Student: The target is the 50S ribosomal protein L7ae-like protein from Eubacteriales: MEQRLRHPTDRVVGVKQVLRAVRDGKATRVFLCKDADEFLYRQVESLCQEKRVPLQIMDSMKELGKLCLVGVDTAAAALLK

The starting binder is a nanobody: DVQLVESGGGSVQAGGSLRLSCAASGRISSFDNLAWFRQAPGKEREFVVAIFLEIGNTSYADSVKGRFTISVDNAKDTVYLQMNSLKPEDTAVYYCAALNIPGGDSSYEIYWGLGTQVTVSS

Predicted complex (target, then binder):
């Protein structure tokens, strides 16, 4: 599951991209960091609940950024179908 | 930069309704997200509702689902909060907030309004 985050063609990175993917039915799993700003966190959490997309809570934005092999802190990422 | 000014607060008996308005000094459509938060005396500020404007998706706190509705009027650069079936527990200062994420999740801007008092009596 998390190993696919390394591959840009298998995933999207960032709250905006995650919300788009979940809306469009393209996301199979979402990773969401508990240290994200509440405004960002609540938007992702609520849409995943509504669309019934599995949500996995991550410890930190720094860790998720590393898993996705991006050079920035990342609040959310999604695996694609 | 952008200023957000809330209005429509006041006192109402339990079971009543109020409609809050938040007028923006700039184009409300230029933000990524709009939200309402609230803060009761002696408590931390809590999330009430947000809307992601590009998608139109709304996210409500469980405590207000089915009772509160957010809406946006782009022509008036105003966001609204319709509050129905009000309870004493809804008593708080309500804040409008706007969010931009121009660079990514760690590069965001939040603008807060000054707040409007809502008091719900038994």
């Amino acid at each position: 599951m998390e190993q696919r985050l390394r591959h840009p063609t298998d995933r999207v990175v960032g709250v905006k991209q995650v919300l788009r993917a979940v809306r469009d039915g393209k996301a199979t799993r979402v990773f969401l960091c508990k240290d994200a700003d509440e405004f960002l966190y609540r938007q992702v959490e609520s849409l995943c609940q509504e669309k019934r997309v599995p949500l996995q809570i991550m410890d930190s934005m720094k860790e998720l950024g590393k898993l996705c092999l991006v050079g920035v802190d990342t609040a959310a990422a999604a695996l694609l179908k | 930069d952008v200023q957000l000014v809330e209005s429509g607060g006041g006192s109402v008996q339990a079971g009543g309704s109020l409609r809050l308005s938040c007028a923006a000094s700039g184009r409300i459509s230029s933000f990524d997200n709009l939200a309402w938060f609230r803060q009761a005396p002696g408590k931390e500020r809590e999330f009430v509702v947000a809307i992601f404007l590009e998608i139109g998706n709304t996210s409500y706190a469980d405590s207000v689902k089915g009772r509160f509705t957010i809406s946006v009027d782009n022509a008036k650069d105003t966001v609204y909060l319709q509050m129905n079936s009000l309870k004493p527990e809804d008593t708080a200062v309500y804040y409008c907030a706007a969010l931009n994420i121009p660079g990514g999740d760690s590069s965001y801007e939040i603008y807060w309004g000054l707040g409007t008092q809502v008091t719900v009596s038994s």

How does it sit?

Tutor: Structures and binding effects alike come from computation here, not from experiment. With each chain numbered sequentially, the nanobody lies across two target helices, one bearing Lys16, Leu19, Arg20 and Arg23, the other Phe39, Leu40, Arg42 and Gln43. Its CDR1 and framework cover Phe39, CDR2 spans both helices, and CDR3 reaches the loops at Asp37 and Thr74.

Student: What does the substitution N33F in the binder's CDR1 do?

Tutor: It ranks far higher and becomes the running best. Asn33 touches only the target's Phe39, whereas Phe33 also reaches Leu19, Leu40 and Gln43. The ring probably fills a largely hydrophobic space between the helices. Binder residues Ala50 and Asn57 also gain hydrogen bonds to Gln43.

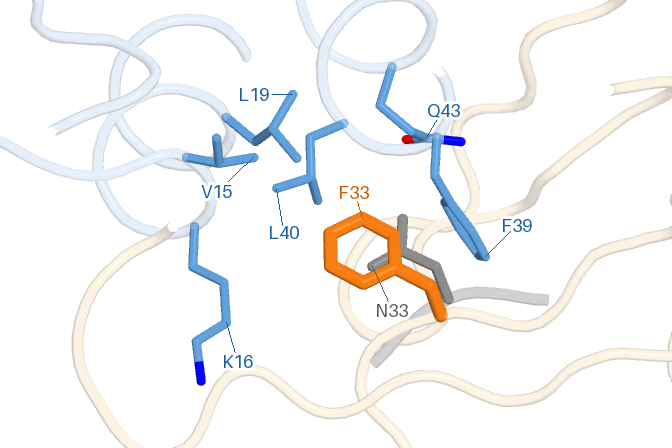
N33F near the target's Leu19, Phe39, Leu40 and Gln43, with the old side chain gray, the new one orange and target residues blue. Dashes in these pictures mark polar contacts in a single prediction; some don't hold up in repeat predictions, and the text doesn't count them.

Student: What about F52L with Y108R?

Tutor: The pair ranks lower and is dropped. In CDR2, Leu52 keeps the target's Leu19 but loses Lys16, and the binder's Ile101 loses its backbone hydrogen bond to that lysine. In CDR3, Arg108 replaces tyrosine's hydrogen bond to target Asp37 with a salt bridge. Either substitution could be responsible.

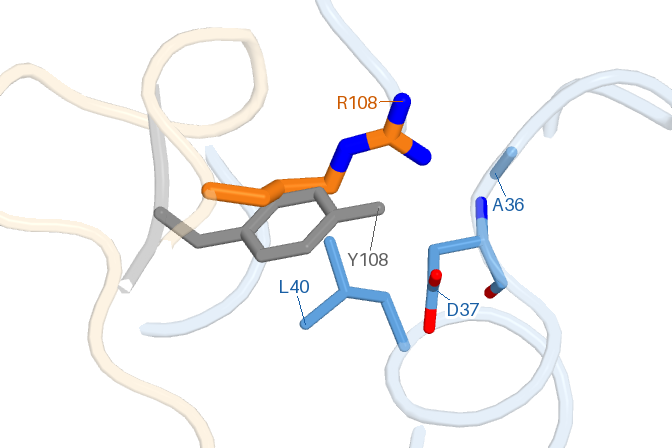
Y108R beside the target's Asp37 and Leu40.

Student: And A35L with D105S?

Tutor: Together they are predicted to improve binding, and both enter the running best. Leu35 in CDR1 offers the target's Phe39 a larger nonpolar partner than alanine. In CDR3, Ser105 gives up aspartate's hydrogen bonds to the target backbone at Val15, Ala75 and Ala76, and rests against Val72. Burying that charge may have cost more than the bonds repaid, but the two effects cannot be separated.

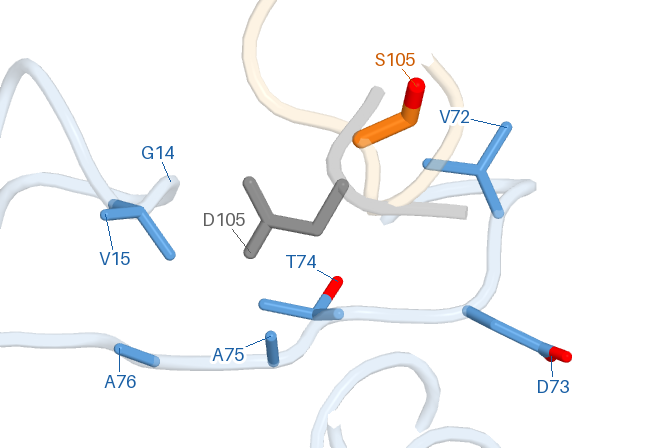
D105S among the target's Val15, Val72, Ala75 and Ala76.

Student: How do I55Y and S59T fare in CDR2?

Tutor: They rank about level with the running best, which stays. Tyr55 keeps the target's Arg23 and trades Leu19 for Leu47 and a hydrogen bond to Lys51. Thr59, like serine, is small and hydrogen-bonds to target Gln43. The binder's Asn57 loses some contacts, so gains and losses may cancel.

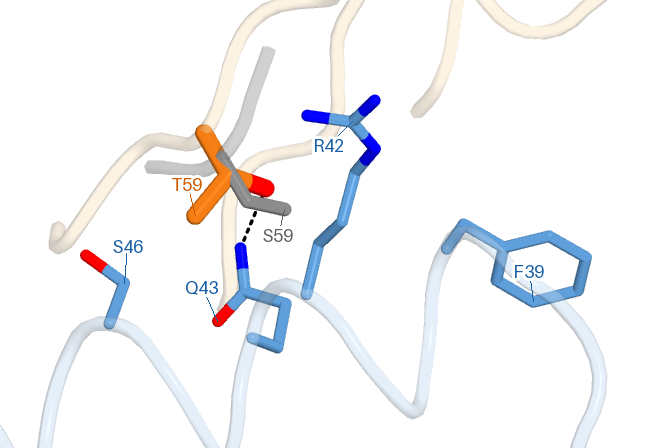
S59T near the target's Arg42 and Gln43.

Student: What happens with D32Q and I101Q?

Tutor: This step ranks far lower. Neutral Gln32 cannot keep aspartate's salt bridge to the target's Lys16. Gln101 only grazes that lysine, where isoleucine lies against it and makes a backbone hydrogen bond. Loosening the hold on Lys16 from both CDR1 and CDR3 is a likely cause.

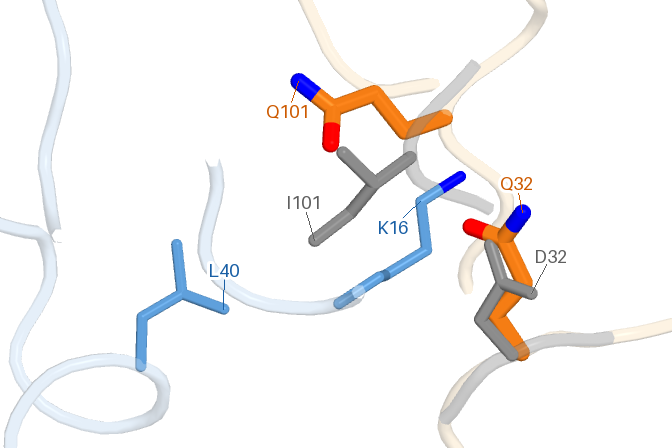
D32Q and I101Q around the target's Lys16.

Student: And L99Y in CDR3?

Tutor: It underperforms in silico. Tyrosine meets the target's Phe39 just as leucine does, but the binder loses the hydrogen bonds from Ile101 to Lys16 and from Tyr108 to Asp37. The larger ring may nudge the loop out of place.

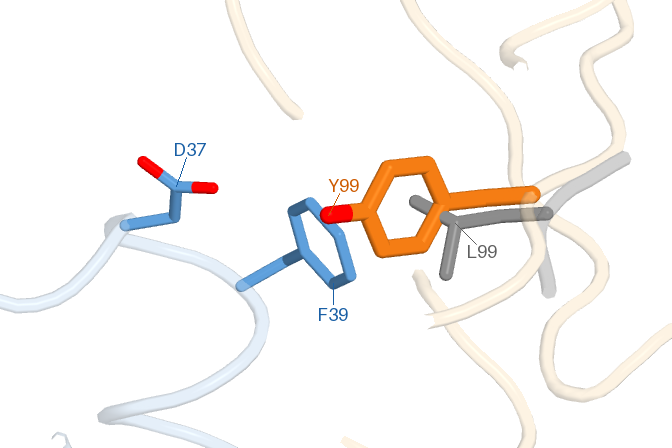
L99Y beside the target's Phe39 and Asp37.

Student: What of F52P with S59H?

Tutor: They are predicted to impair binding. Neither new residue stays in contact, so the binder gives up Phe52's packing on the target's Lys16 and Leu19, and Ser59's hydrogen bond to Gln43. Its framework Phe47 also comes away from Glu38 and Arg42.

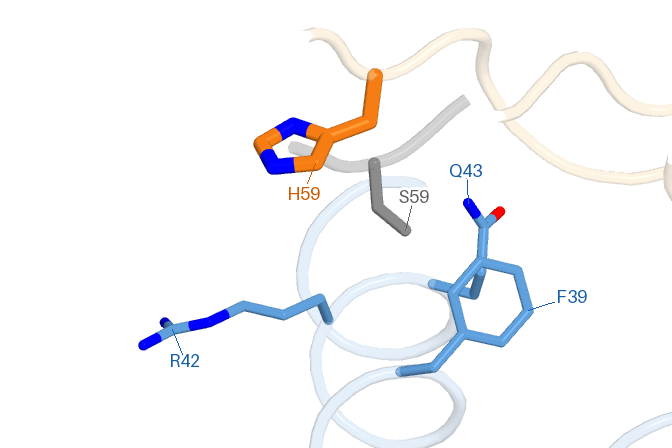
S59H near the target's Arg42 and Gln43.

Student: And S59F alone?

Tutor: That ranks far lower. The ring touches the target's Arg42, Gln43 and Ser46, but has no hydroxyl to bond with Gln43. As in the histidine variant, binder Phe47 loses Glu38 and Arg42, and Phe33 loses Leu40. This suggests that a ring at position 59 wedges the surfaces apart.

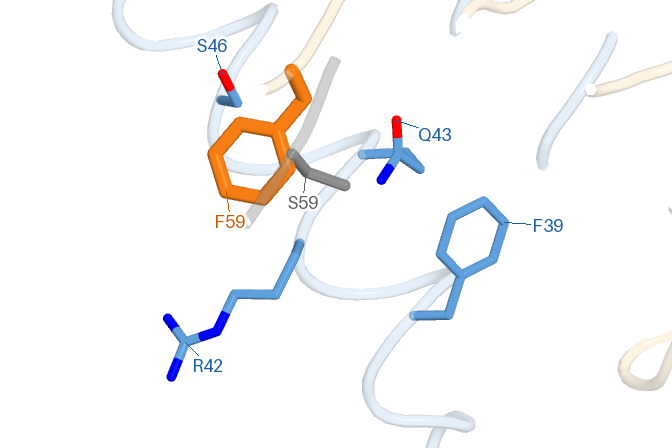
S59F beside the target's Arg42, Gln43 and Ser46.

Student: How about F52Y with I101T?

Tutor: The pair underperforms badly in silico. Tyr52 still covers the target's Lys16 and Leu19, and Thr101 keeps both its packing and its backbone bond to Lys16. Only binder Ser105's touch on Val72 goes, so the contacts explain little. New hydroxyls in nonpolar surroundings might be costly.

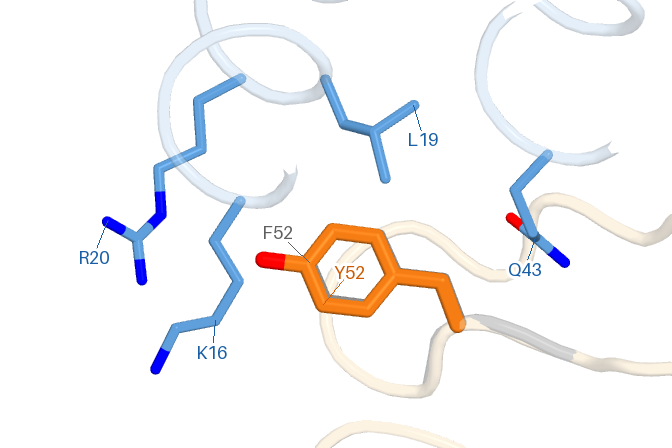
F52Y near the target's Lys16 and Leu19.

Student: What does I55K do?

Tutor: It is predicted to impair binding sharply. Lys55 gains a salt bridge to the target's Asp24, but leaves Leu19 and sits against Arg20 and Arg23, where like charges probably repel. The binder also loses Glu54's salt bridge to Arg23 and Asn57's hydrogen bonds to Gln43.

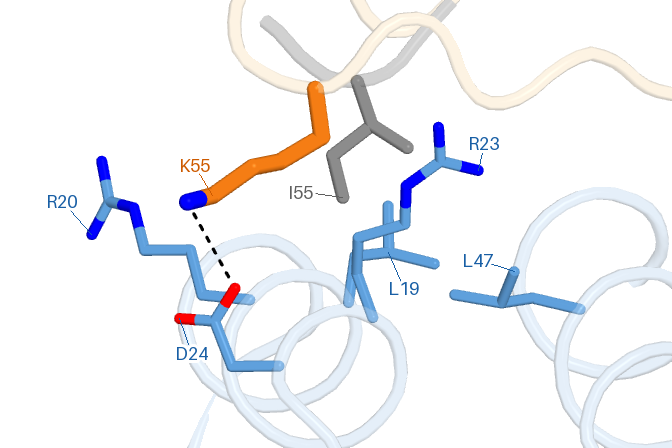
I55K among the target's Leu19, Arg20, Arg23 and Asp24.

Student: And Y108W?

Tutor: It ranks lower. Tryptophan lies against the target's Asp37 and Phe39 as tyrosine does, but the hydrogen bond to Asp37 disappears. With no other contact changing, the tyrosine hydroxyl seems to matter.

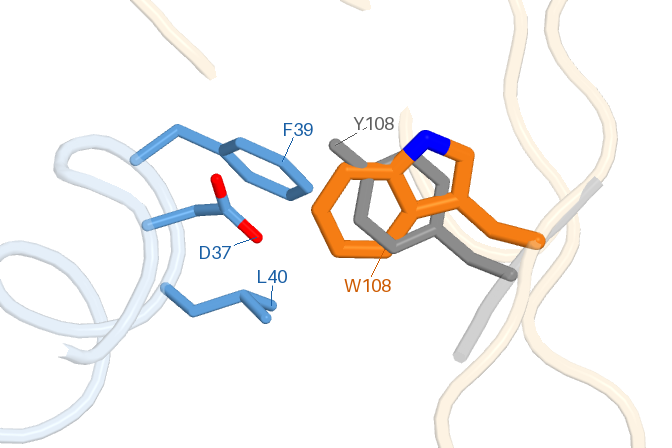
Y108W beside the target's Asp37 and Phe39.

Student: What about F33A with S105G?

Tutor: This combination underperforms in silico. Ala33 cannot reach the target's Leu19, Leu40 or Gln43, all of which the phenylalanine touches. Gly105 merely brushes Gly14, Val72 and Asp73, where serine rests on Val72. This step alone cannot apportion the loss.

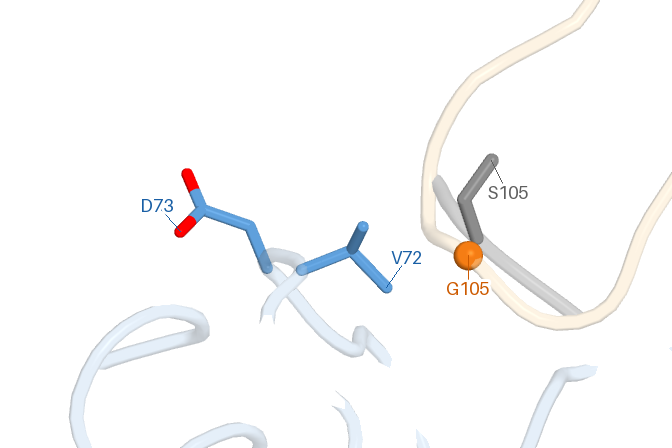
S105G near the target's Val72 and Asp73.

Student: Then what does F33A do by itself?

Tutor: It also ranks lower, so removing the ring is enough for a loss. Again position 33 loses its contacts, binder Ala50 loses its backbone bond to Gln43, and Phe52 slips from Lys16 toward Gln43. Phe33 appears both to fill the space and to keep its neighbors in position.

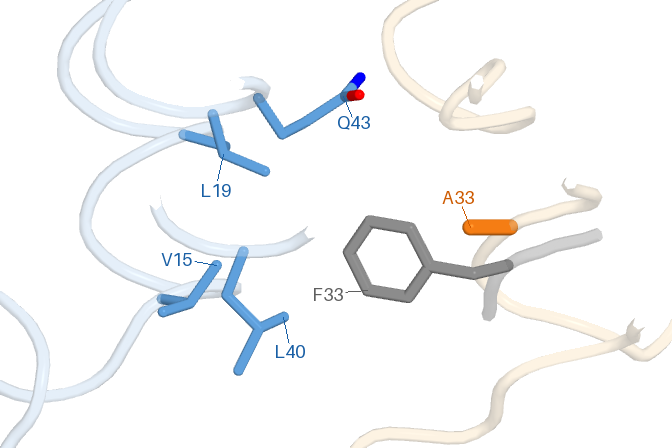
F33A near the target's Leu19, Leu40 and Gln43.

Student: And F33Y with S105G?

Tutor: That pair ranks far lower. Tyr33 keeps the target's Leu40 and Gln43 but swaps Leu19 for Phe39, while Gly105 has no lasting contact. The added hydroxyl may fit poorly between the helices, though the glycine confounds this comparison.

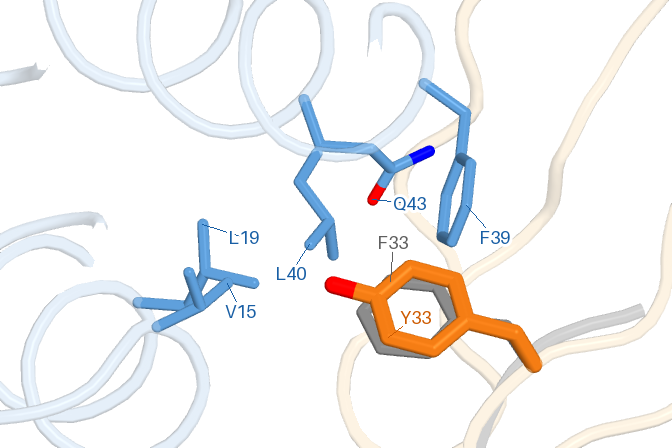
F33Y among the target's Leu19, Phe39, Leu40 and Gln43.

Student: How do D32S and F52N fare?

Tutor: They are predicted to impair binding severely. The complex cannot be placed with confidence, so the new contacts are unknown. The substitutions remove the acid that pairs with the target's Lys16 and the ring that covers Lys16 and Leu19, which again hints that this patch matters.

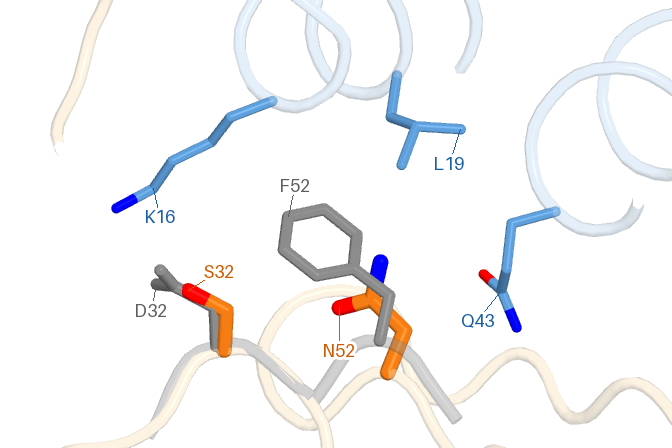
F52N and D32S with the target's Lys16 and Leu19.

Student: What about L35V with Y108W?

Tutor: They rank lower. The shorter Val35 still touches the target's Phe39. Trp108 shifts from Phe39 to Leu40 and again lacks the hydrogen bond to Asp37. Since Y108W underperforms alone, this says little about valine.

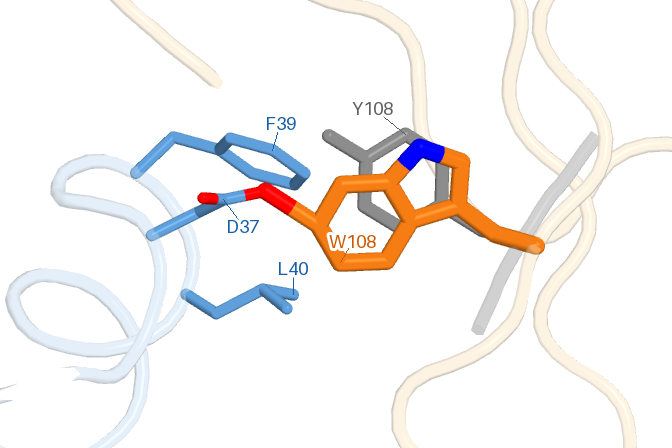
Y108W near the target's Asp37, Phe39 and Leu40.

Student: And S105G on its own?

Tutor: It outperforms the running best in silico and replaces it. Glycine gives up serine's packing on the target's Val72 and only skims that loop, but binder Gly104 gains a backbone hydrogen bond to Thr74, and framework Phe37 meets Phe39. Added flexibility may let CDR3 settle better. This also points to Ala33 and Tyr33 as the liabilities in the earlier glycine pairs.

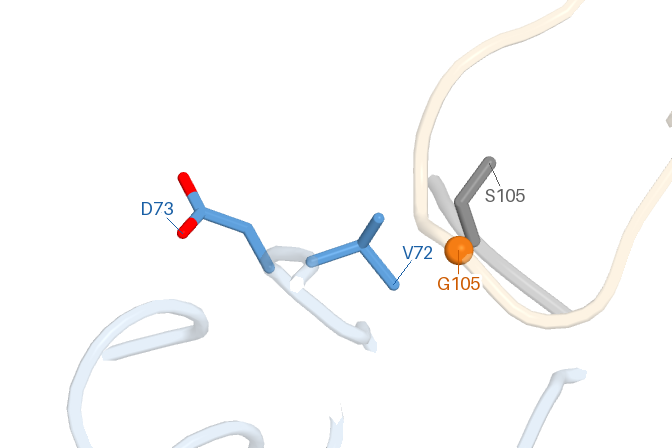
S105G beside the target's Val72 and Asp73.

Student: What do E54D and Y108N do?

Tutor: They rank far lower. Glu54 in CDR2 forms salt bridges with the target's Arg20 and Arg23, whereas the shorter Asp54 keeps only Arg20. Asn108 hardly reaches Asp37 and Leu40, losing tyrosine's hydrogen bond and its packing on Phe39. Binder Gly104's bond to Thr74 goes too. Both positions may need the longer reach.

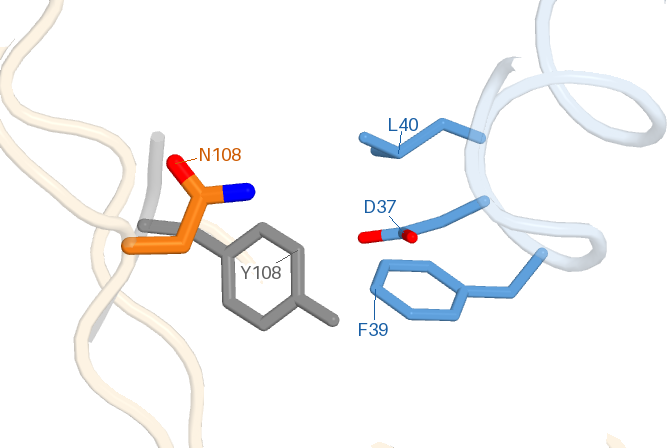
Y108N near the target's Asp37, Phe39 and Leu40.

Student: And L99M with Y108F?

Tutor: The pair underperforms in silico. Met99 touches the target's Phe39 as leucine does. Phe108 lacks the hydroxyl that bonds to Asp37 and loses Leu40, while the binder's Gly104 and Ser106 let go of Thr74 and Met61. This fits a role for the hydroxyl, though methionine may contribute.

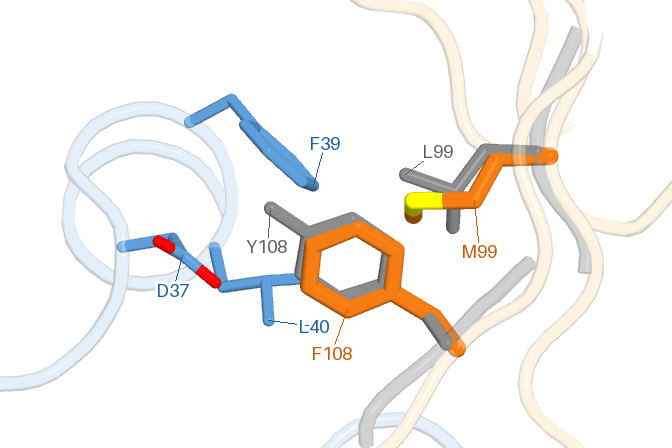
Y108F and L99M near the target's Asp37, Phe39 and Leu40.

Student: Which design is best overall?

Tutor: The one carrying N33F, A35L and glycine in place of Asp105. It ranks far higher than the start and has a confidently predicted interface. Its sequence is: DVQLVESGGGSVQAGGSLRLSCAASGRISSFDFLLWFRQAPGKEREFVVAIFLEIGNTSYADSVKGRFTISVDNAKDTVYLQMNSLKPEDTAVYYCAALNIPGGGSSYEIYWGLGTQVTVSS

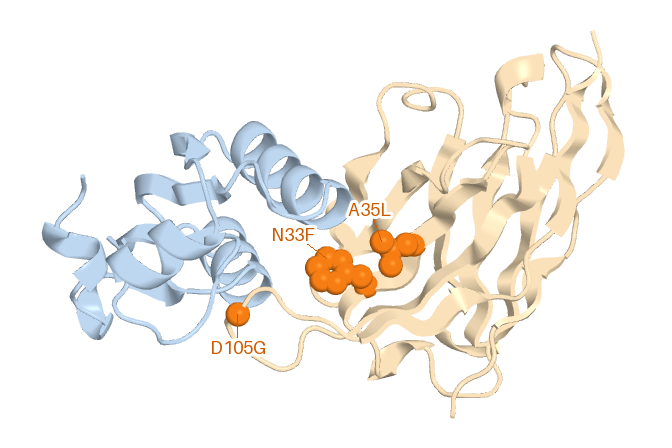
The final complex, with the target pale blue, the binder pale orange and side chains that differ from the start as orange spheres.

Student: So what does this target want from a binder?

Tutor: The predictions favor a nonpolar center, with binder Phe33 between the target's Leu19 and Leu40, and Leu35, Phe37, Phe47 and Leu99 around its Phe39. On the basic helix, they favor the acids Asp32 and Glu54 facing Lys16, Arg20 and Arg23, backed by nonpolar Phe52, Ile55 and Ile101, although the evidence there comes mostly from paired substitutions.

At the edges, they favor a small hydroxyl side chain at binder position 59 for the target's Gln43, tyrosine at 108 for Asp37, and glycine at 105 beside the Thr74 loop. They disfavor shrinking Phe33 or adding a hydroxyl to it, rings at 59, tyrosine at 99, and a positive charge at 55, even one that gains a salt bridge.